Engineer: How does a small helical binder grip a patch where leucines, methionines and a phenylalanine lie among charged side chains and loop backbone? The target is polyhydroxyalkanoic acid synthase from Dyella monticola.

Target sequence: MPSIDIRRPHQLSSAEAHAVIDKVAARMREKFDVQTQWQNEALTFQRPGINGKIAINSDEIHVSAQLGMLLSPLKSMIEQEIRRKLDEHFG

Starting minibinder: NRQERFLRRLSRIARKAFAKLPDDPKAQKAFNDFMDKASSHKLVIKLLYEEAEDPDKLSDEAKKIIRNRAKMLIKLLIQFRKKVKRLAQ

In silico complex, binder last:
């Protein structure tokens, strides 16, 4: 089963990181047709064939997701888009 | 555009077939299974087209993937319609 696992250091406050992850979530809803919701310090996202979350820890952002096999050709594209949006905001 | 019309037409055909047995639990499960798998193929096709921005700029590899996913969608639709027909008997 294809999977995504990204860990990225950050120096933002919890509130600042939350605001950035809201922007990432909006992009993900638009591009990948996922639903998103906050559960404590993590934003979860899902659709048929995608289940994952973006967790805000004190010094890193941790993105983890499982992709259905039918979506395997998209793994690199999804991973690159998430990295790009994180890089844009977390430097 | 042509790809968007194709994808919409597939969905319309499936909804019409399902409409014949909307209260049958087996038909509902078959429809949900079809829609879930179809949504994955549709997403692959849509994102490959969006990455290229222009159908003329699609790579040969992307074109091959798109053709294969379109064939899979048609096969899924045929299998779904066949199942609904059997359930209606």
């Amino acid at each position: 089963m294809p999977s995504i696992d990204i860990r990225r250091p950050h120096q933002l406050s919890s509130a600042e990181a939350h605001a950035v992850i809201d922007k990432v979530a909006a992009r993900m809803r638009e591009k990948f047709d996922v639903q998103t919701q906050w559960q404590n310090e993590a934003l979860t996202f899902q659709r048929p064939g995608i289940n994952g979350k973006i967790a805000i820890n004190s010094d890193e952002i941790h993105v983890s997701a499982q992709l259905g096999m039918l979506l395997s050709p998209l793994k690199s594209m999804i991973e690159q888009e998430i990295r790009r949006k994180l890089d844009e905001h977390f430097g | 555009n042509r790809q968007e019309r194709f994808l919409r037409r597939l969905s319309r055909i499936a909804r019409k077939a399902f409409a014949k047995l909307p209260d049958d639990p087996k038909a509902q499960k078959a429809f949900n299974d079809f829609m879930d798998k179809a949504s994955s193929h549709k997403l692959v096709i849509k994102l490959l087209y969006e990455e290229a921005e222009d159908p003329d700029k699609l790579s040969d590899e992307a074109k091959k993937i798109i053709r294969n996913r379109a064939k899979m969608l048609i096969k899924l639709l045929i299998q779904f319609r066949k199942k609904v027909k059997r359930l209606a008997q």

Analyst: Every structure and outcome here is computed, and none is measured. The binder's second helix lays L43, V44 and L47 across a surface formed by target F32, L71, L74 and M77. Binder S39 hydrogen-bonds to target R47, while R69, on the third helix, bonds to the backbone of target L70.

Engineer: What happens with the binder swaps D33E and V44L?

Analyst: This mutant is predicted to weaken binding. Leucine at 44 keeps target L74 but trades L71 for P73, while neither acid at 33 makes steady contact. These changes don't reveal which swap is responsible.

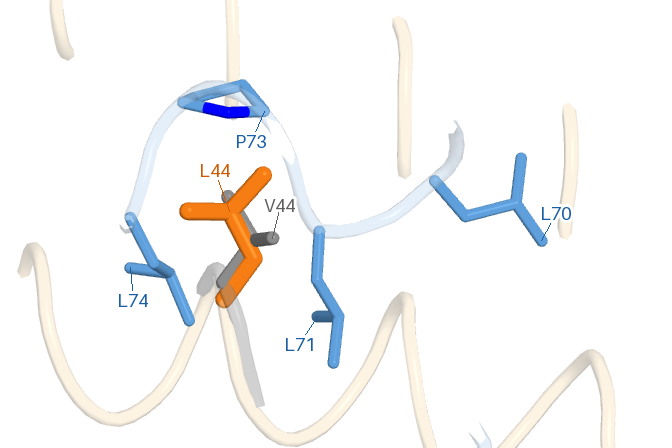
V44L near target L71, P73 and L74, with the old side chain gray, the new one orange and target residues blue. Each close-up shows one of several predicted models, with close polar atoms joined by dashes; the description keeps to bonds found in a majority of the models.

Engineer: And S40G with L43R?

Analyst: A large predicted loss, with no reliable binding mode. S40 normally touches target L70 and L71, and L43 lies against target F32, R47, L71 and L74. Arginine probably fits poorly among greasy groups beside another positive charge, and glycine may loosen the helix.

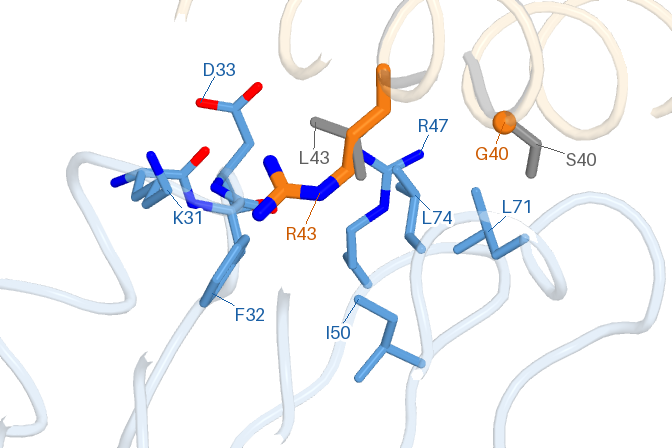
L43R and S40G, overlaid on the earlier pose, near target F32, R47 and L71.

Engineer: What about H41V and L43W?

Analyst: They underperform in silico. Valine only grazes target L70, where histidine rested. Tryptophan reaches further, to target I50 and I78, but binder L47 loses target K31 and F32. The bulky ring may displace its neighbor's packing.

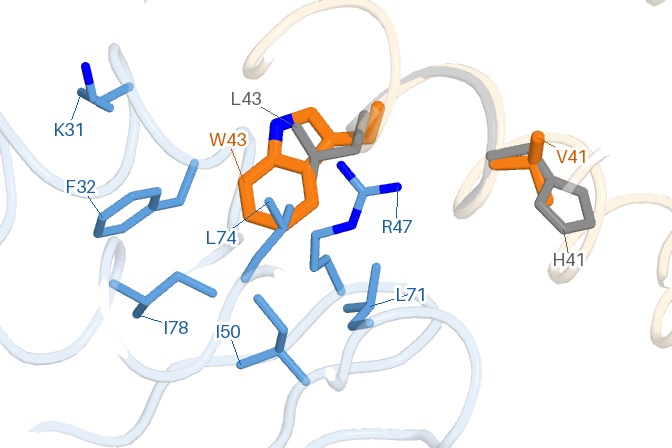
L43W and H41V with target F32, I50 and I78.

Engineer: How do E51I and R69L fare?

Analyst: They are expected to reduce affinity sharply, and the placement becomes uncertain. E51 had rested on target M77. Leucine cannot reproduce R69's hydrogen bond to the target L70 backbone, a plausible cost, though either swap could matter.

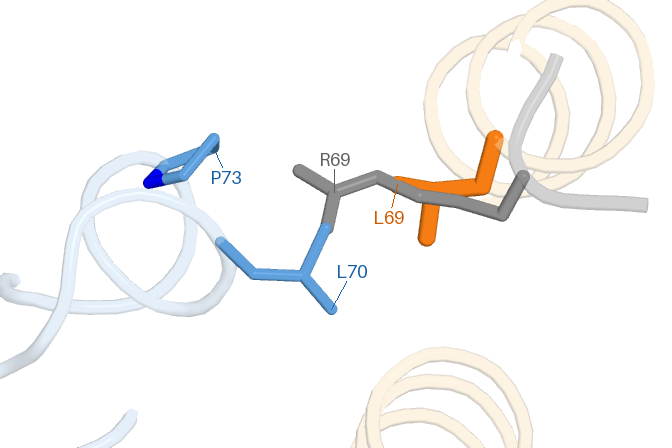
R69L beside target L70 and P73.

Engineer: Suppose we take S40E and V44A?

Analyst: That is a predicted loss. Glutamate reaches target P48 and G49, keeping L70 but leaving L71. Alanine also gives up target L71, retaining only L74, so it may be too small to cover these leucines.

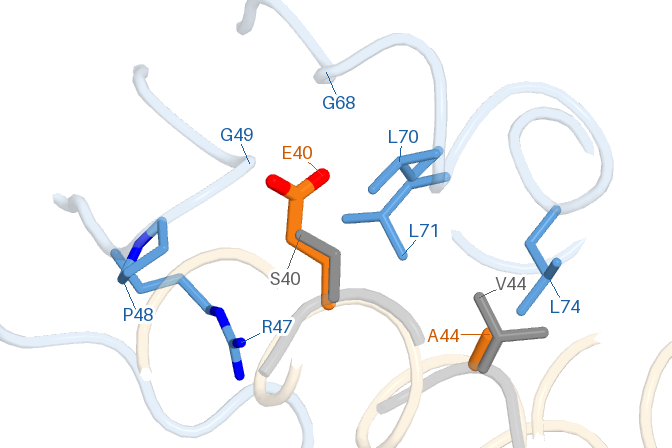
S40E and V44A near target P48, G49, L71 and L74.

Engineer: And S40Q with V44I?

Analyst: Predicted binding is essentially unchanged. Glutamine adds target P48 and G49 to serine's contacts, and isoleucine keeps valine's hold on target L71 and L74. Larger side chains seem tolerated here, but the starting design remains the running best.

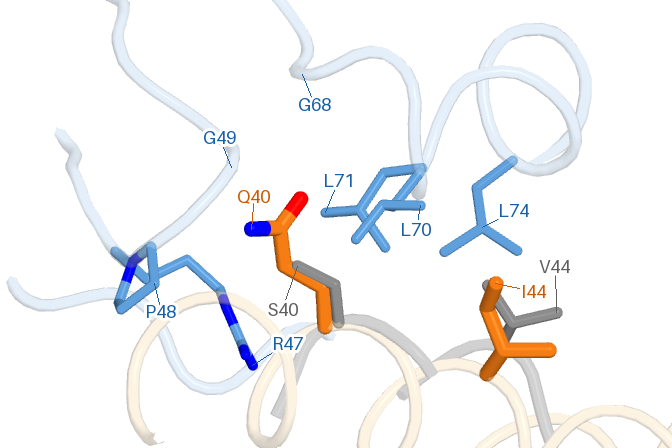
S40Q and V44I with target P48, G49, L71 and L74.

Engineer: What does V44L do alongside E51N?

Analyst: The pair brings a large predicted gain and becomes the running best. L44 rests on target L74, and N51 still touches target M77. Binder S40 and K46 gain hydrogen bonds to the backbone of target P48 and E30, respectively, although some hydrophobic contacts go. Since V44L also appeared in a losing mutant, I suspect that removing the charge beside methionine helps, but neither swap is tested alone.

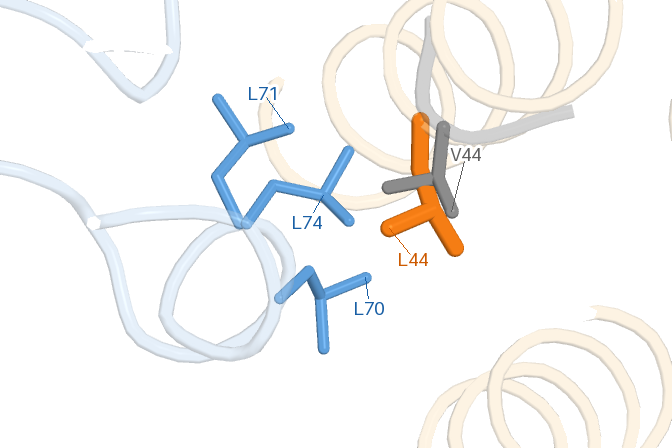
V44L beside target L70, L71 and L74.

Engineer: Building on that, what of L47I and N51G?

Analyst: They are predicted to weaken binding greatly. Isoleucine keeps target F32 and L74 but exchanges K31 and I78 for M77, while glycine loses asparagine's contact with target M77. Both residues also suit helices less well, which may contribute.

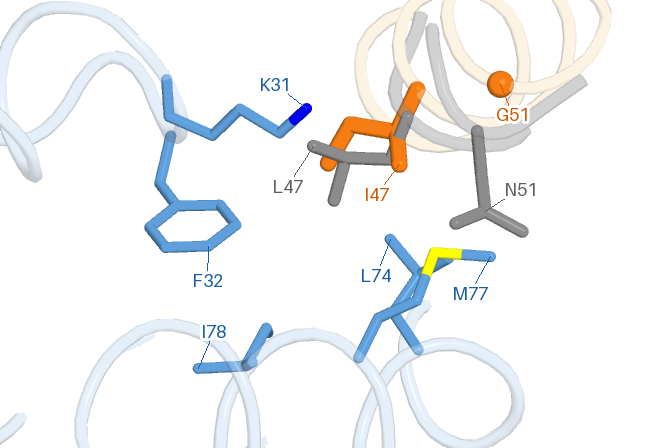
L47I and N51G near target K31, F32, M77 and I78.

Engineer: How about D36L and L43F?

Analyst: This mutant badly underperforms in silico, leaving no trustworthy pose. D36 had touched target P48, and L43 had fitted against target F32, R47 and L71. As with tryptophan, a ring may be the wrong shape, though the aspartate's removal confounds that reading.

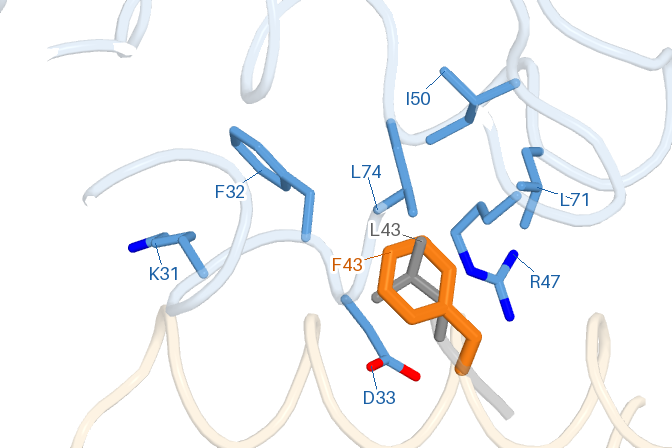
L43F among target F32, R47 and L71.

Engineer: And L47E with E50R?

Analyst: Expected affinity falls steeply, and the docking is unresolved. Glutamate puts charge where leucine covered target F32, L74 and I78. Arginine replaces E50's salt bridge to target K31 with likely repulsion. Either could be costly.

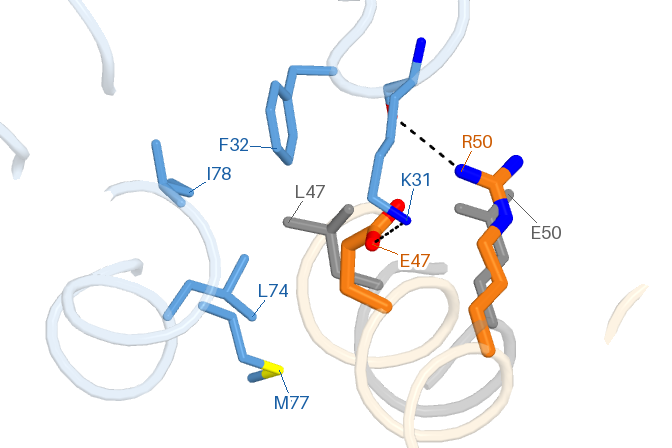
L47E and E50R near target K31, F32, L74 and I78.

Engineer: What comes of N51D and K64V?

Analyst: A predicted loss. Aspartate still touches target M77, and position 64 has no stable contact before or after, but binder S39 loses its backbone bond to target R47. The result fits a preference for neutral asparagine at 51, without proving it.

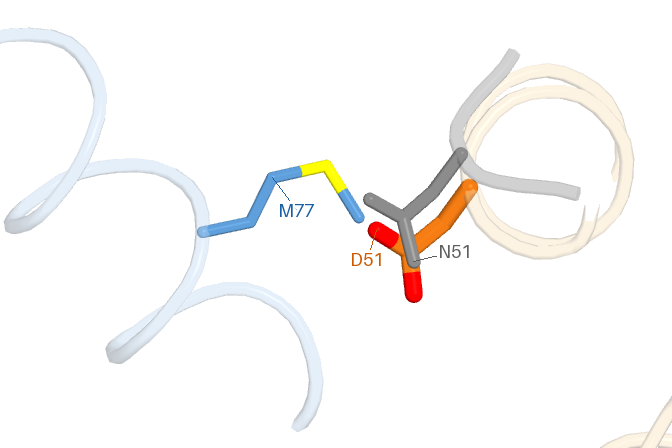
N51D beside target M77.

Engineer: What if the swaps are L43V and N51R?

Analyst: They are expected to reduce affinity greatly, with no dependable arrangement. Valine may fall short of the target F32 and L71 surface that leucine reaches, while arginine brings bulk and charge beside target M77.

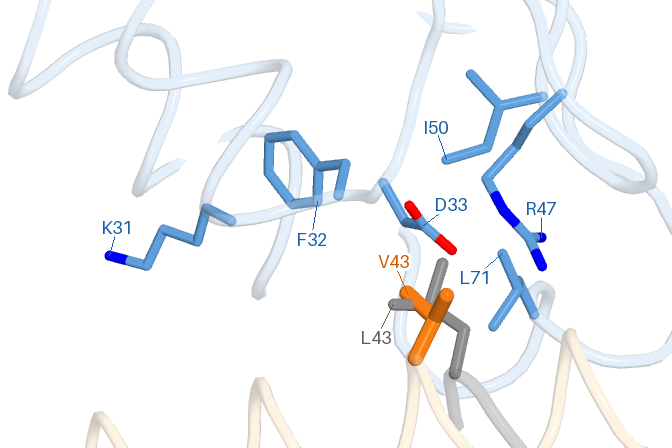
L43V with target F32, R47 and L71.

Engineer: And D36E with K37R?

Analyst: A large predicted loss, although both swaps preserve charge. E36 still touches target P48, but R37 loses lysine's packing on target M69 and L70. Binder K46 also loses its salt bridge to target D33. The contacts don't fully explain so large a drop.

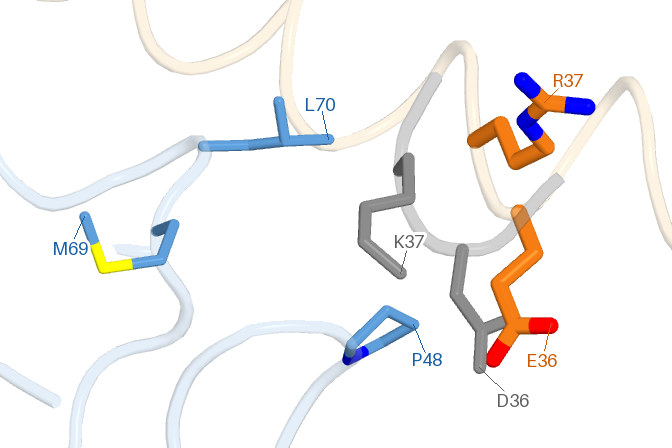
D36E and K37R near target P48, M69 and L70.

Engineer: How do K37S and S40E compare?

Analyst: They are predicted to strengthen binding, giving a new running best. S37 just brushes target L70. E40 replaces serine's bond to target P48 with hydrogen bonds to the backbone of target M69, L70 and L71, and also contacts G49 and G68. A carboxylate suits a loop's exposed amide groups. S40E made no such bonds when paired with V44A, so its surroundings probably matter.

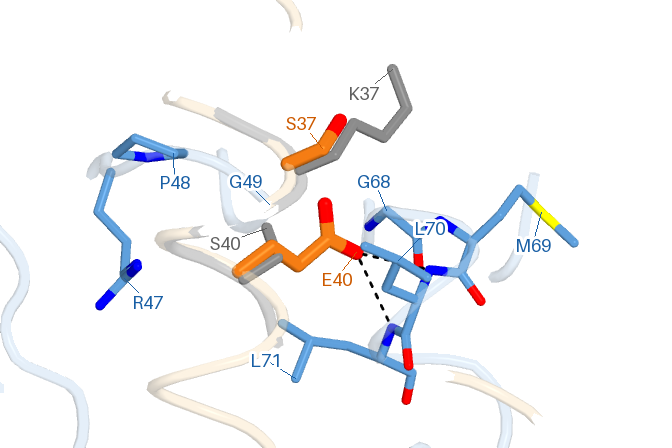
S40E and K37S at target G68, M69, L70 and L71.

Engineer: From there, what about E40S and E53D?

Analyst: Binding is predicted to weaken drastically, and the pose becomes doubtful. The swap at 40 removes the carboxylate bonded to the target loop, while E53, in a binder loop, had no lasting target contact. The pair can't tell us which change matters.

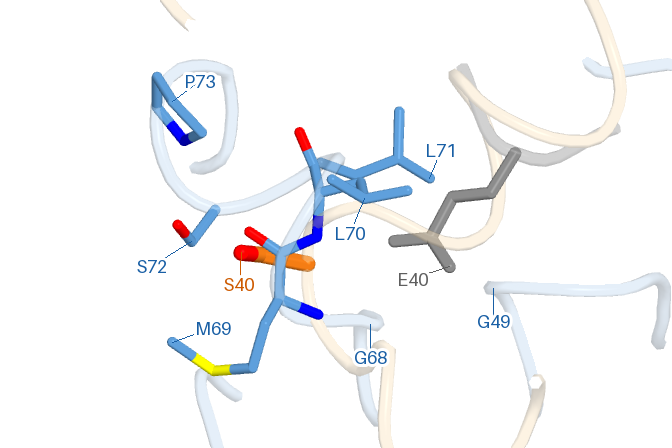
E40S, overlaid on the earlier pose, near target M69, L70 and L71.

Engineer: And E40S with Q79R?

Analyst: It performs about equally in silico, so the running best stays. Serine resumes its bond to the target P48 backbone and touches L70 and L71. Position 79 stays off the interface. Losing glutamate therefore seems insufficient to explain the previous drop, and it cannot take sole credit for the earlier gain.

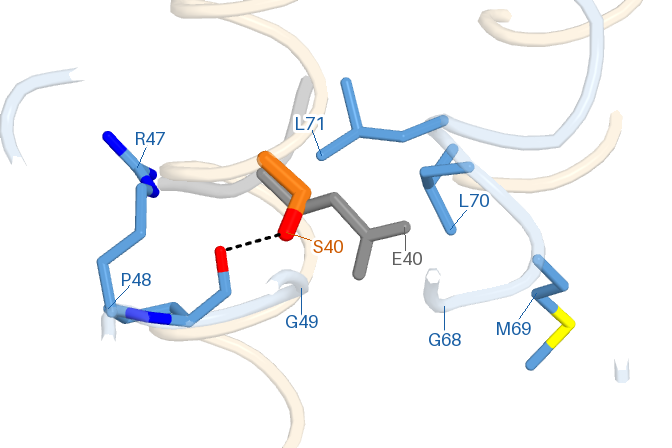
E40S with target P48, L70 and L71.

Engineer: Which design comes out best overall?

Analyst: The one carrying K37S, S40E, V44L and E51N, a large predicted gain over the start, with a confidently modelled interface.

Final sequence: NRQERFLRRLSRIARKAFAKLPDDPKAQKAFNDFMDSASEHKLLIKLLYENAEDPDKLSDEAKKIIRNRAKMLIKLLIQFRKKVKRLAQ

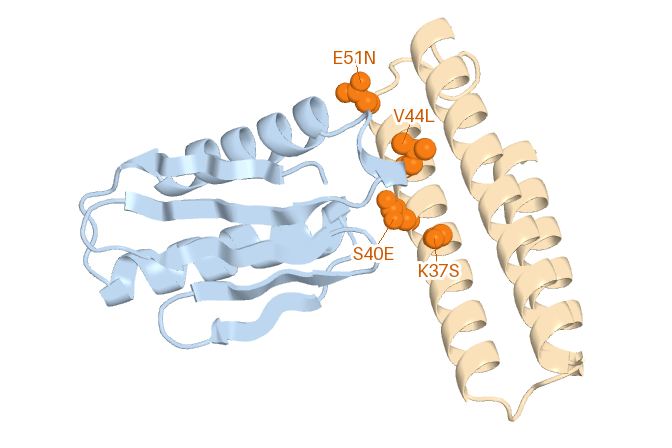
The final complex, with the target pale blue, the binder pale orange and side chains changed from the start as orange spheres.

Engineer: So what does this target want from a binder?

Analyst: The predictions favor leucines at binder 43, 44 and 47, covering target F32, L71, L74 and I78, with neutral asparagine at 51 beside target M77. Around them, they favor polar partners: binder S39 for target R47, K46 for target D33, E50 for target K31, and R69 for the backbone at target M69 and L70. Binder 40 can use glutamate or serine to bond to loop backbone.

They disfavor rings, valine or arginine at 43, alanine at 44, isoleucine or glutamate at 47, and charge at 51, as well as replacing D36, E50 or R69. Because every swap came paired with another, these preferences remain inferences.